Mutating a minibinder against an archaeal peptidase A2 domain protein

The target, a peptidase A2 domain-containing protein from a Thermoprotei archaeon: MESNRIRVIKGEYSYEEKPPVPIVPIRVYSPTKQRYIDIKAKIDTGFSGSLLLSLDNYLKLKLHLYEKSKVYGVFAGGYGIELRRSRGFIELNNTLILCDVYTSILAKRNILGRAILNRFKLILWLKNNIVEIHLI

The starting design, a helical binder of 90 residues: MSLLEVFRRFKKRYGMPDSDALVIVSIVRKARAGQGLSADMVQLLRELAEKSKGNPELSALFKGLIKNPDKESLAAYLSKILKKVFASKN

Predicted structure:
């Protein structure tokens, strides 16, 4: 079958932080799929969830209207914060993935975590500017 | 004044749900960064003003924000509102 889609999401390292951080473009849909945003998300295997959005992006998708039970996250460094949890879809190279979508009052960044990343082969290589998610 | 305290104080002062308070926190953060309201945010505020007709003080808050969308007027309006919210007896 000639149309077996082999999907690789290509990102890049961002030098806006030091040391540089791997980022990947993703499209995020609201639960009804009527709204979407295109964002760059930091790849962070230290985040145990699926997707954390900045508060602004969370509100833009109106995810505050589809919230599930709150979750209290504990990050490295010792302090728990209240994570708000909603639902949505991540589109990675034409594949829709239903997932929880998180935010907090303090969230200013978009973070893709290991609840998604663990499903795929991830290649991170700063020297050659390689950031790839293989959706096999 | 932390954004968490803004969240708590606006909820208490206006009797607003979490969802509305998150919108307020986003606006305060943008105003502190020298930004005005986006078109998306103005539209969301119109929806909130309509939803809150049964709470005149809350509706007036949202309508006041809509009337002050540029960075200078937003900062001025929020300064007045924050003074009221944080001066009130808890």
């Amino acid at each position: 079958m000639e149309s077996n889609r082999i999907r690789v999401i290509k990102g890049e390292y961002s030098y806006e932080e030091k040391p540089p951080v791997p980022i990947v473009p993703i499209r995020v849909y609201s639960p009804t799929k009527q709204r979407y945003i295109d964002i760059k998300a930091k790849i962070d295997t230290g985040f145990s969830g699926s997707l954390l959005l900045s508060l602004d992006n969370y509100l833009k998708l109106k995810l505050h209207l589809y919230e599930k039970s709150k979750v209290y996250g504990v990050f490295a460094g010792g302090y728990g914060i209240e994570l708000r949890r909603s639902r949505g879809f991540i589109e990675l190279n034409n594949t829709l993935i239903l997932c929880d979508v998180y935010t907090s009052i303090l969230a200013k960044r978009n973070i893709l975590g290991r609840a998604i990343l663990n499903r795929f082969k991830l290649i991170l290589w700063l020297k050659n500017n390689i950031v790839e998610i293989h959706l096999i | 004044m932390s954004l968490l305290e803004v969240f708590r104080r606006f909820k208490k002062r206006y009797g607003m749900p979490d969802s509305d308070a998150l919108v307020i926190v986003s606006i305060v953060r943008k105003a502190r960064a020298g930004q005005g309201l986006s078109a998306d945010m103005v539209q969301l505020l119109r929806e909130l003003a309509e939803k809150s007709k049964g709470n005149p003080e809350l509706s007036a808050l949202f309508k006041g924000l809509i009337k002050n969308p540029d960075k200078e007027s937003l900062a001025a309006y929020l300064s007045k509102i924050l003074k009221k919210v944080f001066a009130s007896k808890n």

The target site combines a helical patch around Leu55 and Leu59, the strand residue Arg84 and a loop containing Ile105. The binder's first helix sets Phe7 against that loop. Its second lays Leu22 and Val23 on the target's leucines, flanked by charged Asp18 and Arg29. Its third pairs Asp40 and Glu47 with target Lys60 and Lys62.

All structures here are predicted, and every outcome is computed from them, not measured. Mutations are always in the binder, and each mutant is made from the running best.

Q: Is D40F predicted to improve on the starting design?

A: Yes, it is an improvement. Binder Asp40 gives up its salt bridge with target Lys60, and the new ring lies against Leu59, Lys60 and Lys62. Covering a leucine and the hydrocarbon stems of lysines is probably worth more than an exposed charge pair. This mutant becomes the running best.

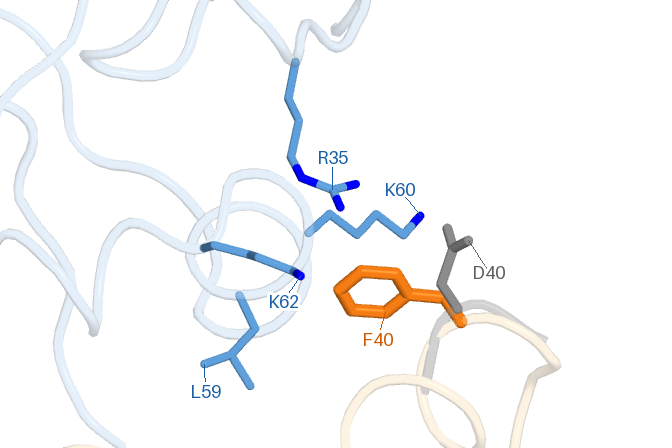
D40F, with the old side chain in gray, the new one in orange, and target Arg35, Leu59, Lys60 and Lys62 in blue. Here and below, any dashes link polar atoms that lie close in one sampled model; only those that persist from model to model count as bonds in the text.

Q: Should L4A with E47K be avoided?

A: Yes, predicted binding drops sharply, and no reliable complex emerges. Binder Leu4 only grazes target Ile105, whereas Glu47 forms a salt bridge with target Lys62. Turning that attraction into repulsion is a plausible cause, though the mutations are not tested separately.

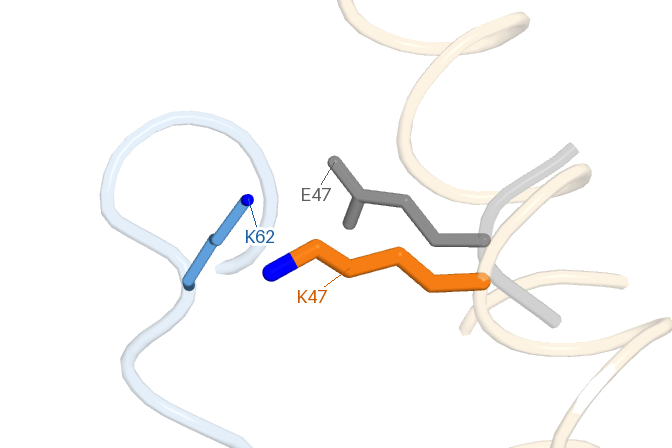
E47K beside target Lys62.

Q: Does Q43E with L78M reduce binding?

A: No, predicted binding increases, and both mutations are kept. Neither position, in the third and fifth helices, holds a steady target contact before or after, so the effect may be indirect. Elsewhere, binder Val25 now meets target Ile105, and Ser26 and Arg29 settle against target Leu55, while Arg29 loses its salt bridge with target Asp56.

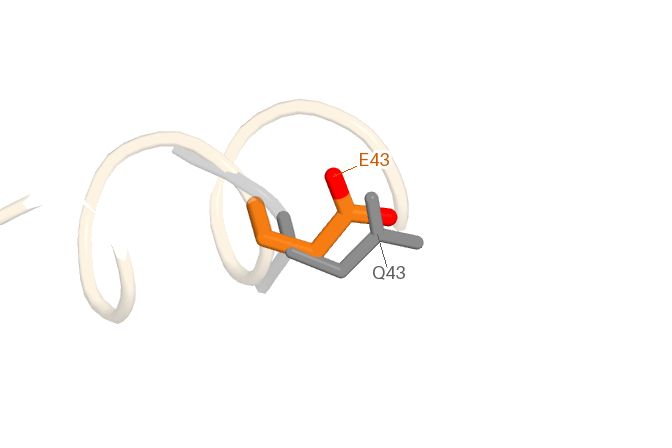
Q43E, with no target residue near enough to draw.

Q: Is the L22V, E47M mutant expected to beat the running best?

A: No, it is a large step backward, with no dependable placement on the target. In the running best, Leu22 rests on target Arg84 and Glu47 pairs with target Lys62. Valine has less reach and methionine has no charge, so either loss could matter.

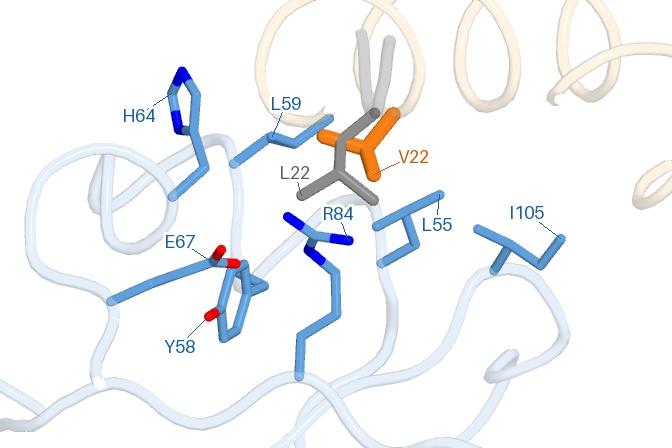
L22V among target Leu55, Leu59, His64 and Arg84.

Q: Should V25Y with L44N be avoided?

A: Yes, modelled binding falls steeply, and the binder's position becomes uncertain. Beforehand, binder Val25 sits against target Ile105, and Leu44 just brushes target Lys62 and His64. Tyrosine may be too bulky for the space beside the loop, but this pair alone cannot assign blame.

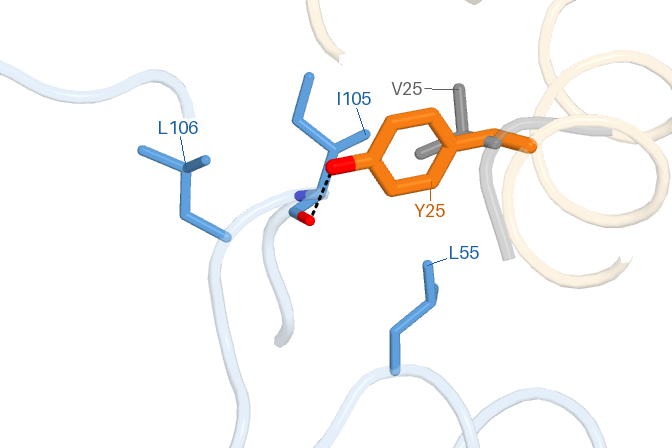
V25Y near target Leu55, Ile105 and Leu106.

Q: Does V25A with R29M reduce binding?

A: Yes, predicted binding is much reduced. Binder Ala25 only skims target Leu55 and Ile105. Arg29 lies on target Leu55 and hydrogen bonds to the backbone of Ile105 and Ala107, whereas Met29 merely leans on target Lys108. A methionine side chain cannot donate those bonds, and together the mutations probably loosen the hold on the loop.

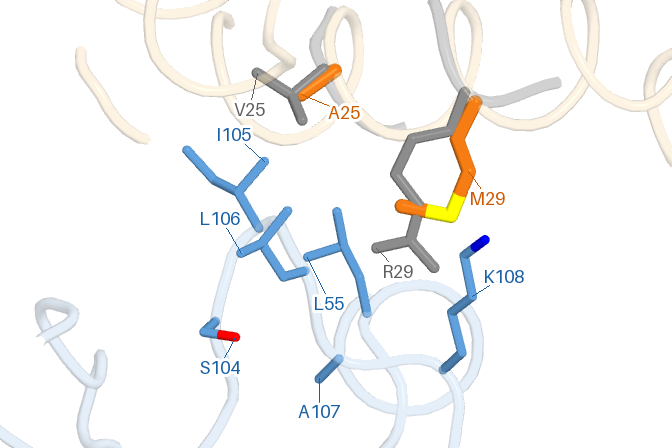
R29M and V25A with target Leu55, Ile105, Ala107 and Lys108.

Q: Is L3F with V25W a predicted improvement on the running best?

A: No, it is a major setback, yielding no trustworthy complex. Binder Leu3 and Val25 both contact target Ile105 in the running best, and Leu3 also reaches target Leu106. Larger aromatic side chains may crowd this loop, even though they remain hydrophobic.

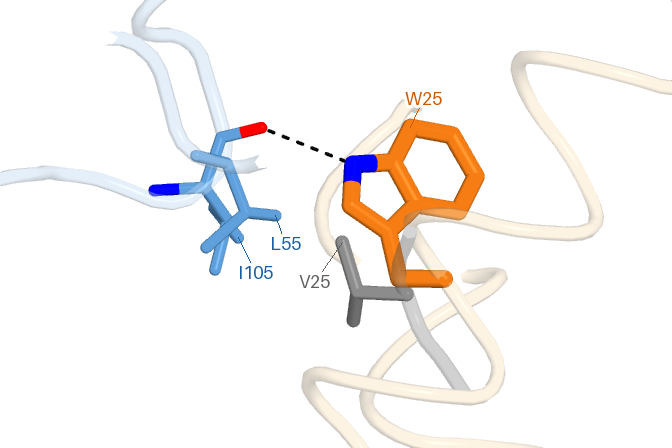
V25W beside target Leu55 and Ile105.

Q: Should L4E with L22F be avoided?

A: Yes, computed binding drops heavily, and the model cannot place the binder with confidence. Binder Leu4, which by now lies against target Ile105, becomes charged, while Leu22, next to target Arg84, becomes a rigid ring. A charge beside a nonpolar surface, crowding, or both could be responsible.

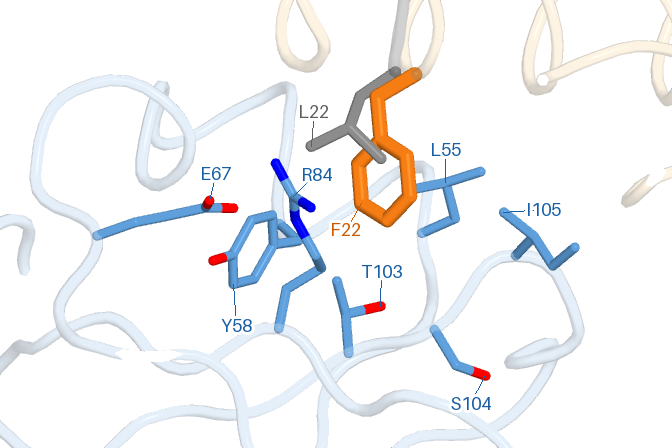
L22F among target Leu55, Tyr58, Arg84 and Ile105.

Q: Does F40L with L44F weaken binding?

A: Yes, it greatly weakens predicted binding. Binder Leu40 keeps target Lys60 but loses Leu59 and Lys62. Phe44 makes fuller contact than leucine, against target Leu59, Lys62 and His64. However, binder Leu4 and Val25 leave target Ile105, and Ser26 leaves target Leu55, suggesting that this local repacking shifts the wider interface.

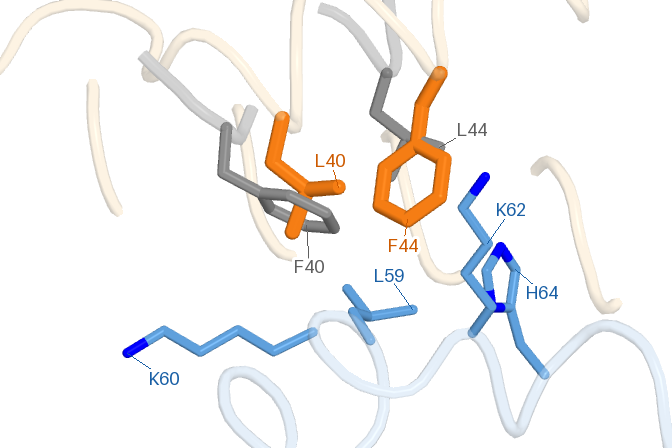
F40L and L44F with target Leu59, Lys60, Lys62 and His64.

Q: Is L22I predicted to do better than the running best?

A: No, it is a step backward. Binder Ile22 keeps leucine's contact with target Arg84 and adds Leu55, Leu59 and His64, so the contacts do not explain the loss. Branching close to the backbone may suit this helical position less well.

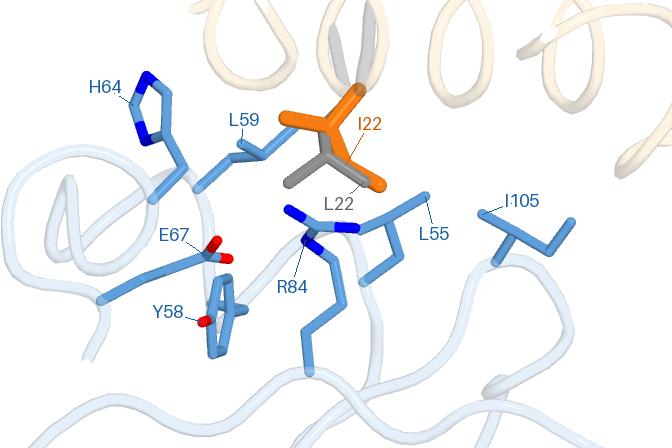
L22I among target Leu55, Leu59, His64 and Arg84.

Q: Should R29Q with F40H be avoided?

A: Not necessarily; the pair is predicted to be neutral, and is not kept. Binder Gln29 lacks arginine's hydrogen bonds to the target loop. His40 retains target Lys60, loses Leu59 and Lys62, and hydrogen bonds to Asp56, while binder Glu43 gains a salt bridge with target Lys62. These new polar contacts may offset the losses.

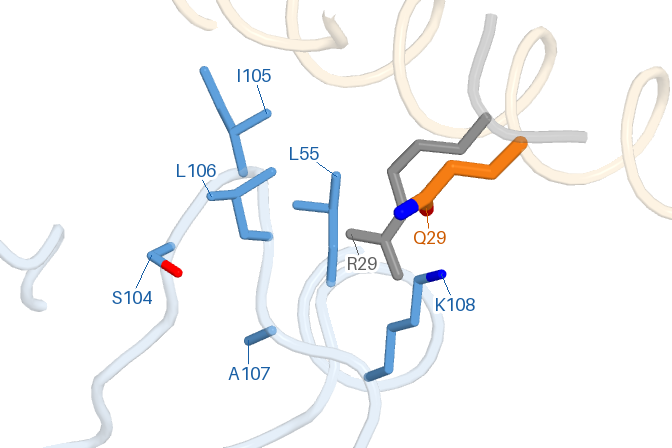
R29Q beside target Leu55, Ile105, Ala107 and Lys108.

Q: Does L22V with E47S reduce binding?

A: Yes, predicted binding is far lower, with no convincing bound arrangement. Valine again shortens the side chain facing target Arg84, and serine cannot replace glutamate's salt bridge with target Lys62. Both L22V mutants also remove that charge, so the two effects remain entangled.

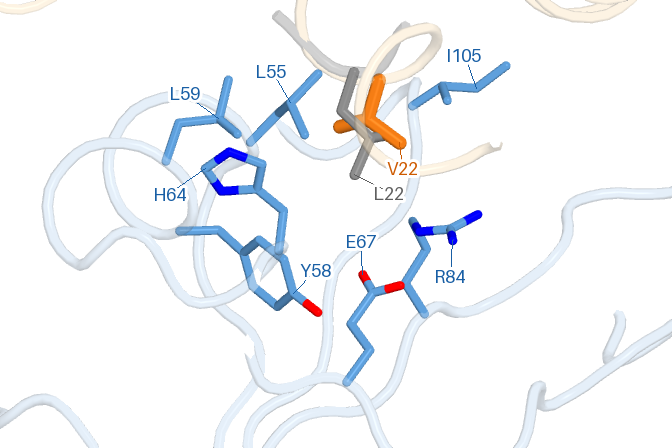
L22V near target Leu55, Tyr58, Glu67 and Arg84.

Q: Is L44N with Y77F expected to improve on the running best?

A: Yes, it is an improvement, and both mutations are carried forward. Where binder Leu44 makes only glancing contact, Asn44 hydrogen bonds to target Lys62 and the backbone of Leu59. Position 77 has no lasting target contact either way. Binder Glu43 gains a salt bridge with target Arg35, and target Asp56 trades its links to binder Ser26 and Lys30 for contact with Phe40. The asparagine's bonds are a plausible but unisolated cause, and the result casts suspicion on tyrosine in the earlier V25Y, L44N mutant.

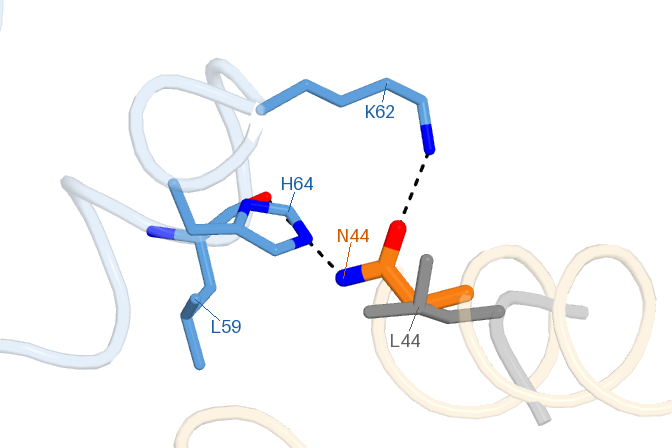
L44N with target Leu59, Lys62 and His64.

Q: Should V42I be avoided?

A: Not necessarily; its computed effect is neutral. Neither side chain at this third-helix position steadily engages the target, which probably explains the indifference. Val42 stays.

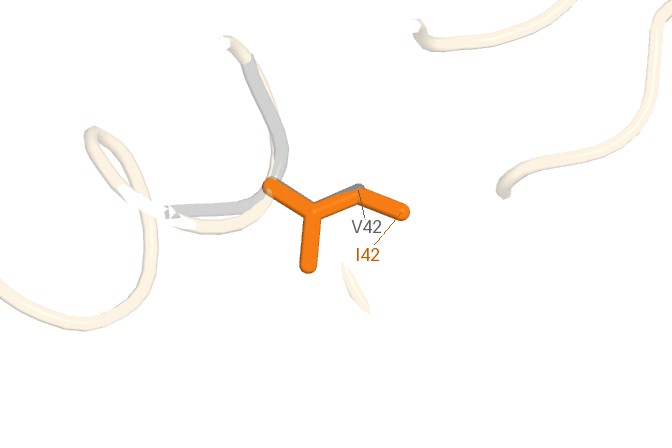
V42I, with no target residue close enough to show.

Q: Does V25N with F40M reduce binding?

A: Yes, modelled binding falls a long way, and the complex is too uncertain to read. Asparagine puts a polar amide where binder Val25 meets target Ile105. Flexible methionine replaces the ring covering target Asp56, Leu59 and Lys60. Either could undermine the fit.

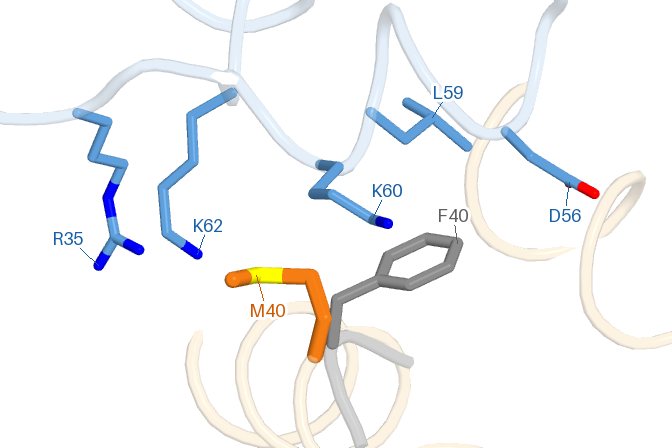
F40M near target Asp56, Leu59 and Lys60.

Q: Is F7L with D18A predicted to surpass the running best?

A: No, it is roughly equal, and is not adopted. Binder Leu7 hardly reaches target Ile105, which Phe7 contacts, and Ala18 loses the salt bridge with target Arg84. Binder Leu3 also leaves the loop, but Leu22 and Val25 gain contact with target Leu55, perhaps in compensation.

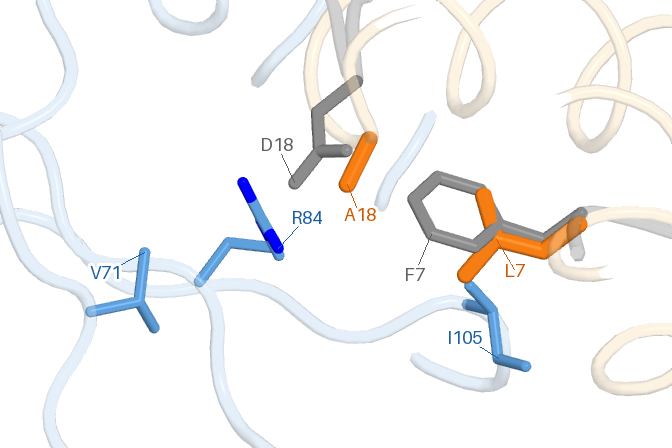
D18A and F7L with target Val71, Arg84 and Ile105.

Q: Should S26A be avoided?

A: Not necessarily; predicted binding holds. Alanine sits against target Leu55 as serine does, suggesting that the hydroxyl is dispensable here, although binder Asn44 loses its bond to the backbone of target Leu59. Ser26 stays.

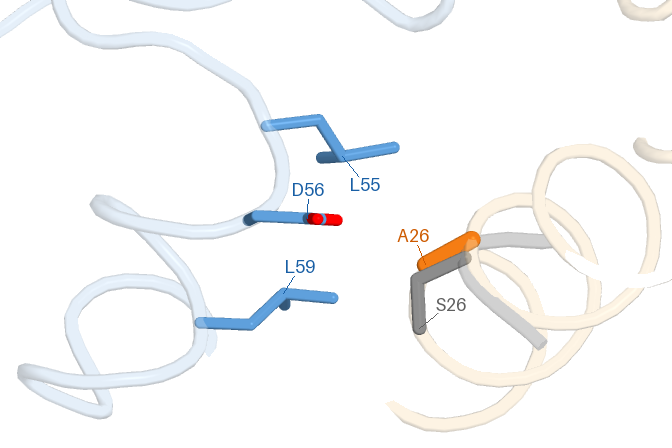
S26A beside target Leu55, Asp56 and Leu59.

Q: Does L3W with L22Q reduce binding?

A: Yes, the predicted reduction is large. Binder Trp3 only grazes target Ile105 and Leu106, where leucine fits closely. Gln22 keeps target Arg84, adds Leu55 and hydrogen bonds to Glu67. Yet binder Ser26 and Arg29 lose target Leu55, and Arg29 loses its bond to target Ala107, so the local gain seems to come with a poorer overall fit.

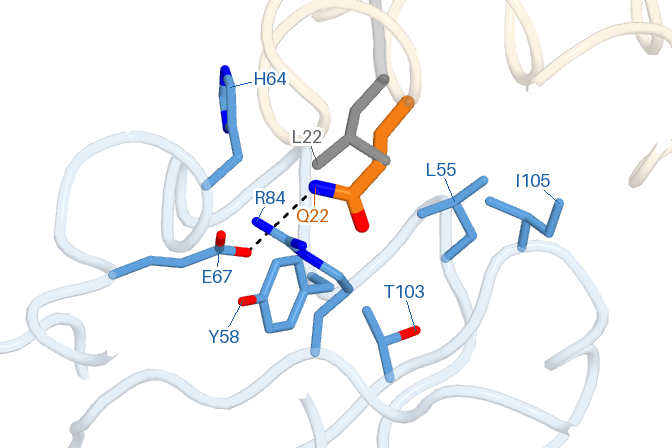
L22Q among target Leu55, Glu67 and Arg84.

The overall best carries D40F, Q43E, L44N, Y77F and L78M, and is predicted to bind far better than the start, with a confidently modelled interface: MSLLEVFRRFKKRYGMPDSDALVIVSIVRKARAGQGLSAFMVENLRELAEKSKGNPELSALFKGLIKNPDKESLAAFMSKILKKVFASKN

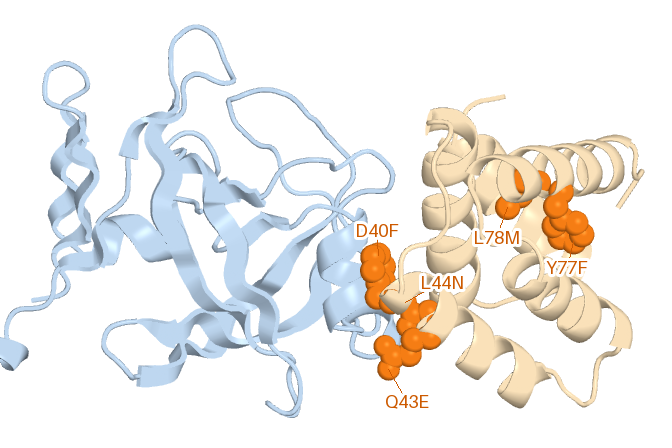
The final complex, with the target in pale blue, the binder in pale orange and side chains that differ from the start as orange spheres.

At the target's Ile105 loop and around Leu55 and Arg84, the predictions favor medium-sized aliphatic side chains: binder Leu3, Leu22 and Val25. Every mutant altering these fares worse, whether the replacement is bulkier, smaller or polar, though only position 22 is tested alone, and there even isoleucine loses ground. Position 26 accepts serine or alanine. Binder Phe7, Asp18 and Arg29 also contact this region, but can be replaced in certain combinations.

Along the target's helical patch, the predictions favor an aromatic ring at binder position 40, with phenylalanine giving the only gain traced to a single mutation. Beside it they favor polar partners for target Arg35 and Lys62: binder Glu43, Asn44 and Glu47. On the evidence of paired mutations, they argue against aliphatic replacements for Phe40, removing or reversing the charge at 47, and crowding the target loop with large rings at 3 or 25.